Designing a minibinder against a Lar family restriction alleviation protein

The target is a Lar family restriction alleviation protein from Alphaproteobacteria, possibly a single domain of it: MSYPKIKPCPLCGSSEDMDVYTYDNGCRHVECTTTCGYLGPASSSILWAIRHHNSQRDKTAARHAAALATSPSPSARKDRA

The starting binder has 67 residues: MKLPPLSAEQKERVVDVIETLIARESGEGVDEEEMEATLASASPEILRLAQQYLPVHRENPAAILKN

Predicted starting complex, target first:
Amino acid sequence: MSYPKIKPCPLCGSSEDMDVYTYDNGCRHVECTTTCGYLGPASSSILWAIRHHNSQRDKTAARHAAALATSPSPSARKDRA
Amino acid sequence: MKLPPLSAEQKERVVDVIETLIARESGEGVDEEEMEATLASASPEILRLAQQYLPVHRENPAAILKN
């Protein structure tokens, strides 16, 4: 059975340093083996660890891009409420 | 001793099915077509084992892999 390709790390962008690791508590995670420390969602299934990471990866990358684009001083302030 | 030993291949197939059932129940963000394909590719023996192991997995996710 072939596994889906693991999408790049949403924090550092590495593709080649992404792998699945199994921990003693029965959880498996996609993990970035660089220094960024990214851990994907837990699953007992290698297949689903990859699927959940791939699903989350796009949201996490978009959240990162939005955080970089968002200024600390937005023009829409609470005083309008 | 609750359930029969599984081969390494059976362990992987069983956890694939169990996690598919859990994802389907919760409506997790993976396409229903992928979930149905995973269930359809599982043999009747794997499906039965997955149903038997589901409660064990819920209590202890390590149990199947360590069986």

The site centers on a target helix bearing Leu47, Trp48 and Arg51, preceded by a loop of Ser43, Ser44 and Ser45. Nearby, a loop from Asp24 to Gly26 leads into a strand carrying Arg28. All structures and binding effects described here come from computation, with none measured in the lab.

At the start, binder residues Glu19, Thr20, Ala23, Val30 and Met35 gather around target Trp48. Two salt bridges join binder Glu12 to target Arg28 and binder Glu34 to target Arg51. Each mutant carries one swap in the binder and is compared with the parent sequence, meaning the best design so far.

1. Asp16→Glu, in helix 1, is predicted to bind worse. The aspartate hydrogen-bonds to target Ser45, makes a backbone hydrogen bond with Trp48 and rests against Leu47. Glutamate keeps the Leu47 contact but trades both bonds for a salt bridge to Arg51, and the binder sits differently. The extra length may spoil a close polar fit.

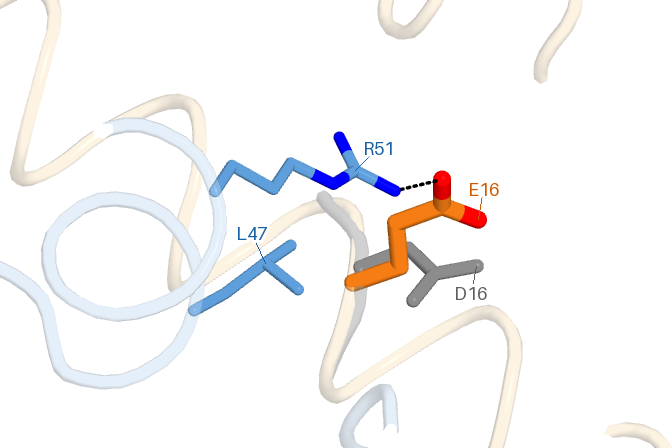
Asp16→Glu, with the old binder laid onto the new pose, shows the old side chain in gray, the new one in orange and target Leu47 and Arg51 in blue. Dashes in these pictures mark polar contacts in a single prediction; the text goes by what most predictions agree on, which may be fewer bonds.

2. Val15→Asn, also in helix 1, is predicted to be neutral. Like valine, asparagine lies against target Ser44 and Ser45. It adds a hydrogen bond to the Ser44 backbone, and binder Glu19 also bonds to that serine. The cost of pulling polar groups out of water may cancel the gain, and valine stays.

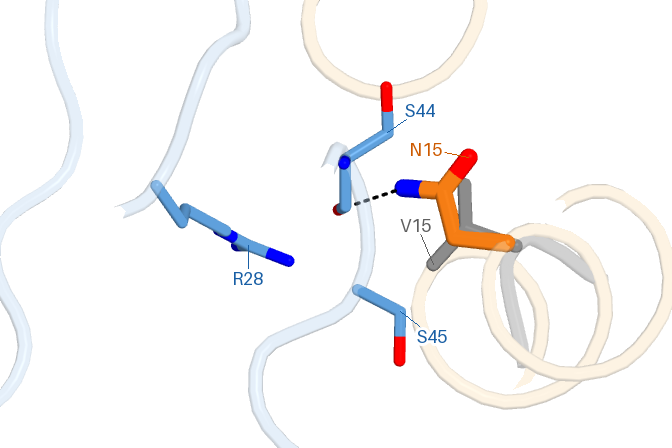
Val15→Asn is shown beside target Arg28, Ser44 and Ser45.

3. With Glu19→Asn in helix 1, computed binding is about the same. Contact with target Ser45 and Trp48 persists, the asparagine hydrogen-bonds to Ser43 and Ser44, and binder His57 bonds to Ser44 too. Extra bonds to the serine loop again bring no clear benefit, so the swap is dropped.

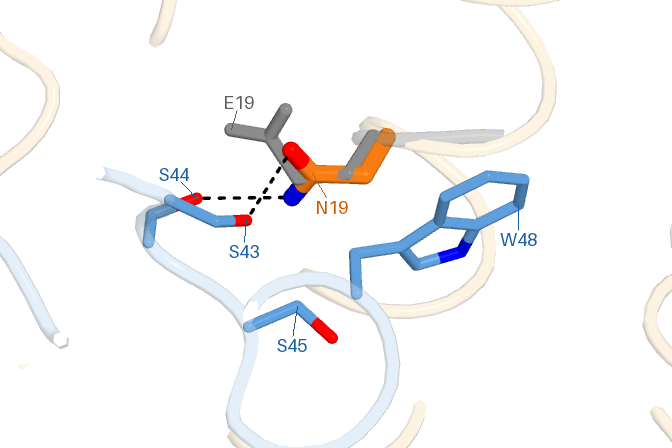
Glu19→Asn appears with target Ser43, Ser44, Ser45 and Trp48.

4. Lys66→Leu, in helix 4, is predicted to be neutral and is not kept. Lysine only grazes target Asp24, and leucine finds no lasting partner, so there is probably little to lose. Binder Glu19 and His57 gain hydrogen bonds to target Ser44.

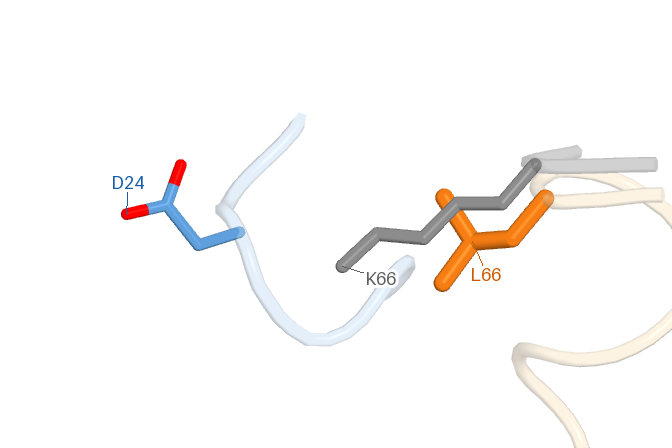
Lys66→Leu is shown near target Asp24.

5. Glu34→Lys, in helix 2, is computed to be strongly unfavorable. The glutamate forms a salt bridge with target Arg51, whereas the mutant cannot be placed reliably on the target. A likely cause is that reversing the charge turns attraction into repulsion.

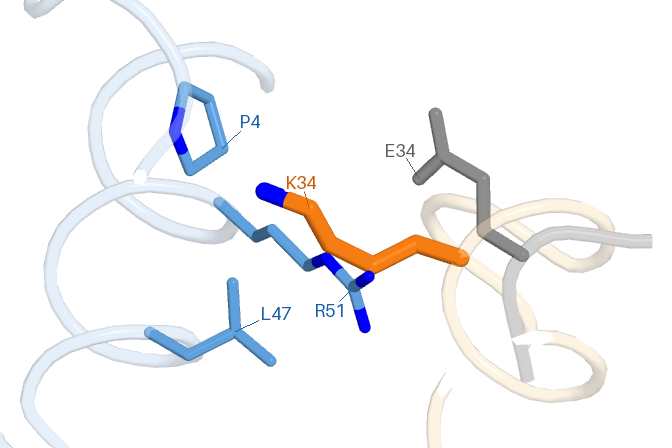
Glu34→Lys is laid onto the earlier design's pose, with target Pro4, Leu47 and Arg51.

6. After Pro61→Thr, in a binder loop, computed binding goes down sharply. Proline only brushes target Ser44, yet the mutant has no dependable binding arrangement. That slight contact does not explain the loss, though proline's rigidity may help position helix 4.

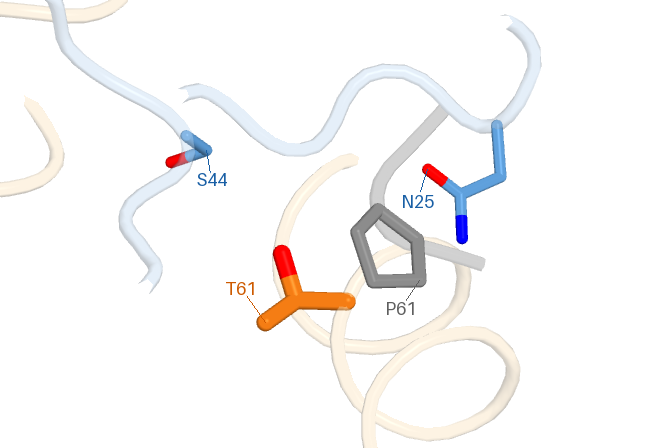
Pro61→Thr appears with target Asn25 and Ser44.

7. Glu12→Tyr, in helix 1, is predicted to be highly deleterious. Glutamate pairs with target Arg28, and with tyrosine the binder's placement becomes uncertain. A bulky, uncharged ring presumably cannot stand in for the salt bridge.

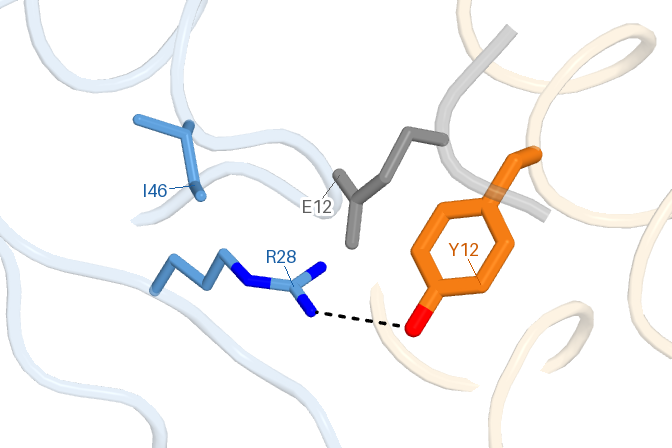
Glu12→Tyr is shown with target Arg28 and Ile46.

8. Glu19→Val is predicted to bind better, and this mutant becomes the parent sequence. Valine touches the same target residues, Ser45 and Trp48. Elsewhere, binder Glu34 gains contact with target Trp48 and a backbone hydrogen bond with Arg51, while binder Ala62 settles against target Asn25. Since asparagine at position 19 is neutral, the benefit may come from setting a compact nonpolar group beside the tryptophan ring, beyond simply removing a charge.

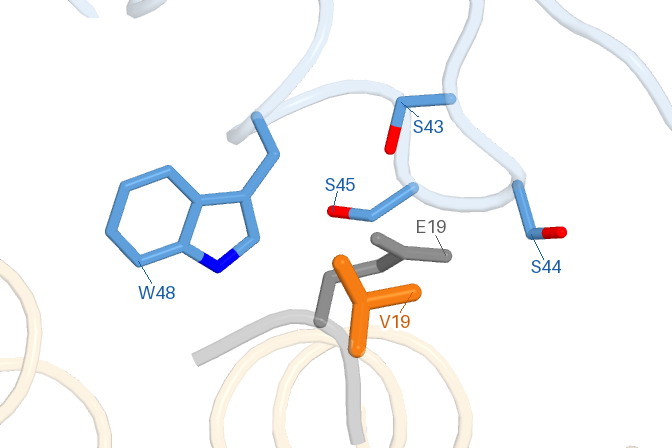
Glu19→Val appears with target Ser43, Ser44, Ser45 and Trp48.

9. Ala62→Thr, in helix 4, is inferior by the score. Threonine keeps alanine's contact with target Asn25 and also reaches Gly26, but binder Glu34 loses touch with target Trp48. The branched side chain may nudge the binder out of its preferred position.

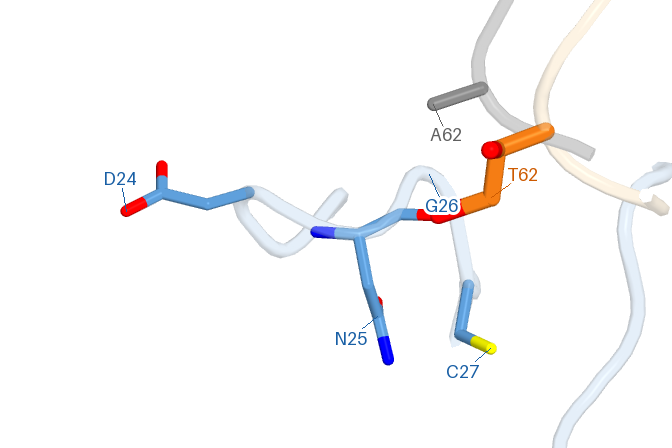
Ala62→Thr is shown beside target Asp24, Asn25, Gly26 and Cys27.

10. Asp16→Glu, now made alongside Val19, is predicted to be neutral. Glutamate again keeps target Leu47 and loses the bond to Ser45, but this time binder Glu12 meets target Ile46 and hydrogen-bonds to its backbone, perhaps compensating. Aspartate stays, and the contrast with the first mutant shows that a swap's effect can depend on its surroundings.

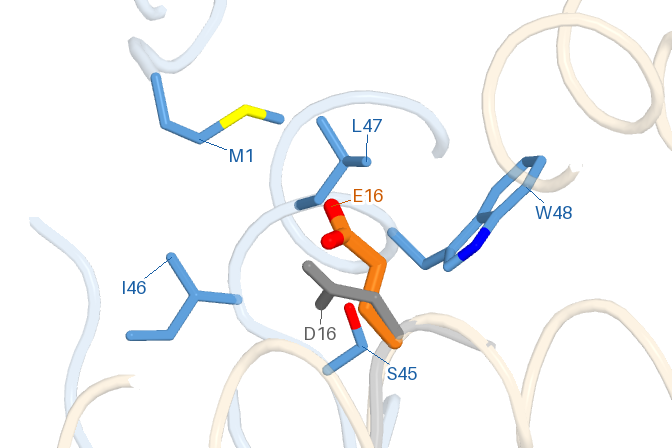
Asp16→Glu appears with target Met1, Ser45, Ile46, Leu47 and Trp48.

11. Lys66→Arg leaves computed binding essentially unchanged. Arginine turns a glancing contact with target Asp24 into a hydrogen bond to its backbone, while binder Ala62 loses contact with target Asn25. With leucine also neutral, this position looks tolerant, and lysine remains.

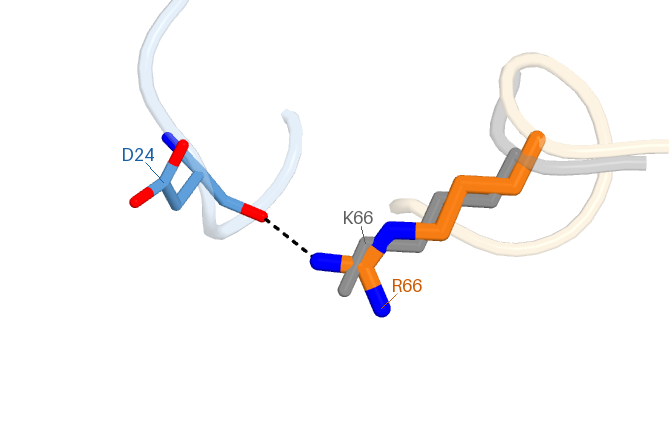
Lys66→Arg is shown with target Asp24.

12. Arg13→Lys, in helix 1, is computed to be unfavorable. Arginine skims target Met1 and Tyr3, and lysine makes no consistent contact. The charge is preserved, and such faint contacts do not readily explain the decline.

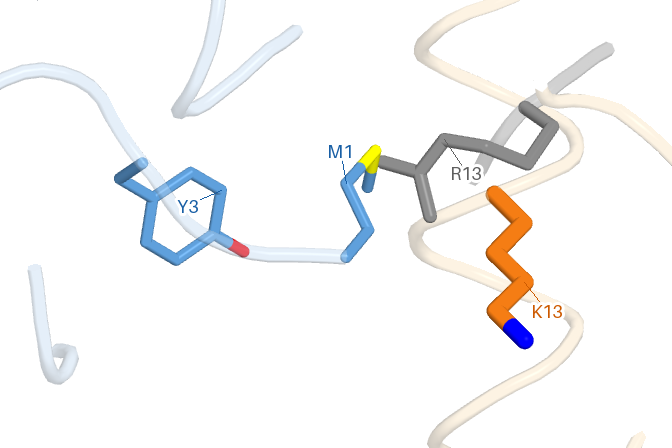
Arg13→Lys appears near target Met1 and Tyr3.

13. With Ala62→Gln, computed binding goes down. Both residues lie against target Asn25, so the contacts reveal no cause. Threonine and glutamine both fare worse than alanine, which suggests a preference for a small, nonpolar side chain.

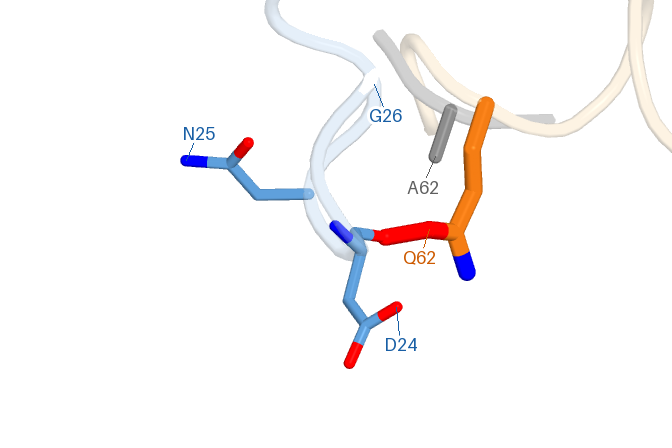
Ala62→Gln is shown beside target Asp24, Asn25 and Gly26.

14. Ala23→Leu, in helix 1, is predicted to be beneficial and joins Val19 in the parent sequence. Before this swap, the alanine no longer has a stable target contact. Leucine reaches both Trp48 and His52 on the target, although binder Glu34 loses its contact with Trp48. The longer nonpolar side chain probably helps by covering the two aromatic rings.

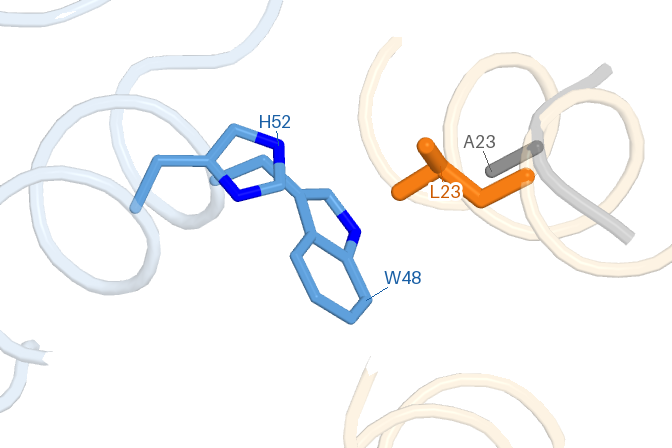
Ala23→Leu appears with target Trp48 and His52.

15. Val15→Leu is superior by the score and is carried forward. Valine rests against target Ser44 and Ser45, while leucine only lightly meets these and Arg28. Binder Asp16 regains its backbone hydrogen bond with target Trp48, and target Ser44 now contacts binder Val19 instead of His57. Leucine's own contacts do not account for the gain, which may reflect better seating of helix 1.

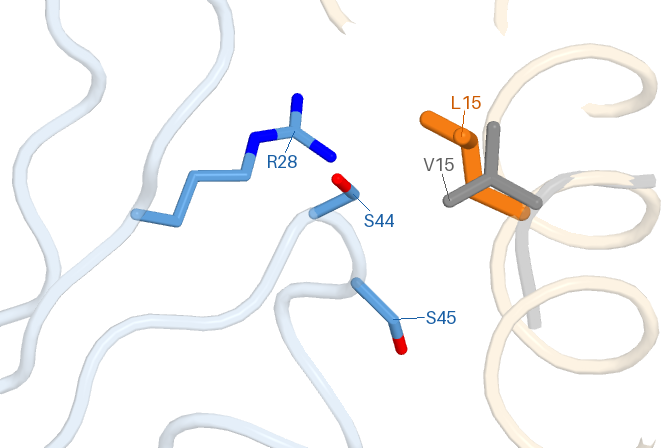
Val15→Leu is shown with target Arg28, Ser44 and Ser45.

16. Leu65→Gly, in helix 4, is predicted to bind far worse. Leucine leans on target Arg28, and glycine offers no lasting contact, although binder His57 returns to target Ser44. Losing the side chain probably uncovers part of the arginine, and flexible glycine may also weaken the helix.

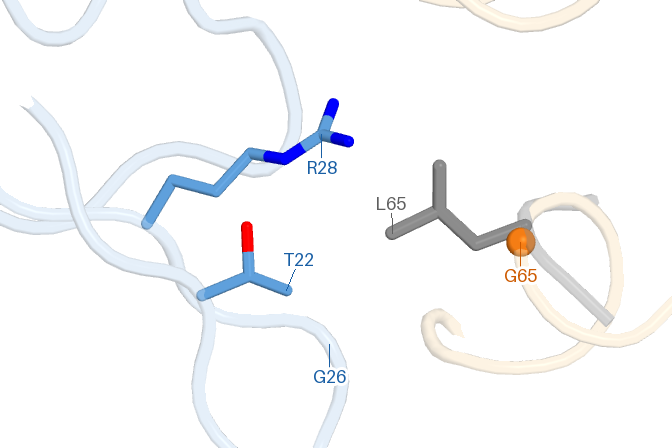
Leu65→Gly appears with target Thr22, Gly26 and Arg28.

The best design carries Val15→Leu, Glu19→Val and Ala23→Leu. It is predicted to bind far better than the starting binder, and its interface is modelled with confidence.

Its sequence is: MKLPPLSAEQKERVLDVIVTLILRESGEGVDEEEMEATLASASPEILRLAQQYLPVHRENPAAILKN

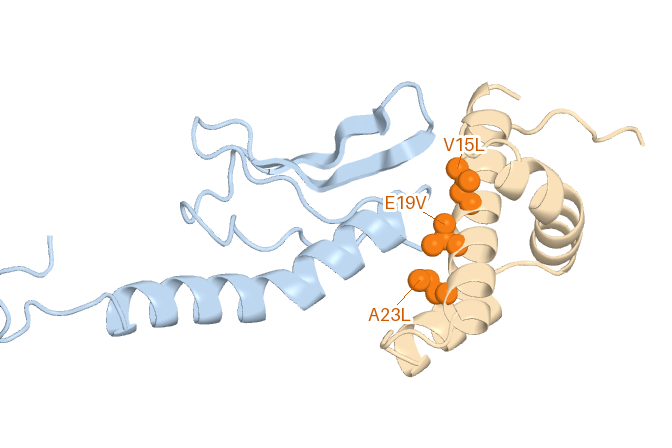
The whole final complex shows the target in pale blue and the binder in pale orange, with side chains that differ from the start as orange spheres.

For this target, the predictions favor a largely nonpolar cradle around Trp48. Binder Val19, Leu23, Val30 and Met35 supply it, and Thr20 adds both contact and a hydrogen bond. They also favor acidic side chains facing the target's arginines: binder Glu12 pairs with Arg28, which Leu65 helps cover, and binder Glu34 pairs with Arg51, supported by a hydrogen bond from Thr38. Elsewhere on the binder, the preferred residues are leucine at 15, a small alanine at 62, and Pro61 and Arg13 despite their sparse contacts. Aspartate at 16 bonds to target Ser45 and does at least as well as glutamate, while position 66 tolerates both swaps tried.

The predictions argue against giving up either salt bridge, enlarging binder position 62 or stripping the side chain from position 65. Extra hydrogen bonds to the target's serine loop bring no clear computed benefit, so the favored route is well-placed nonpolar side chains along helix 1, with both charge pairs intact.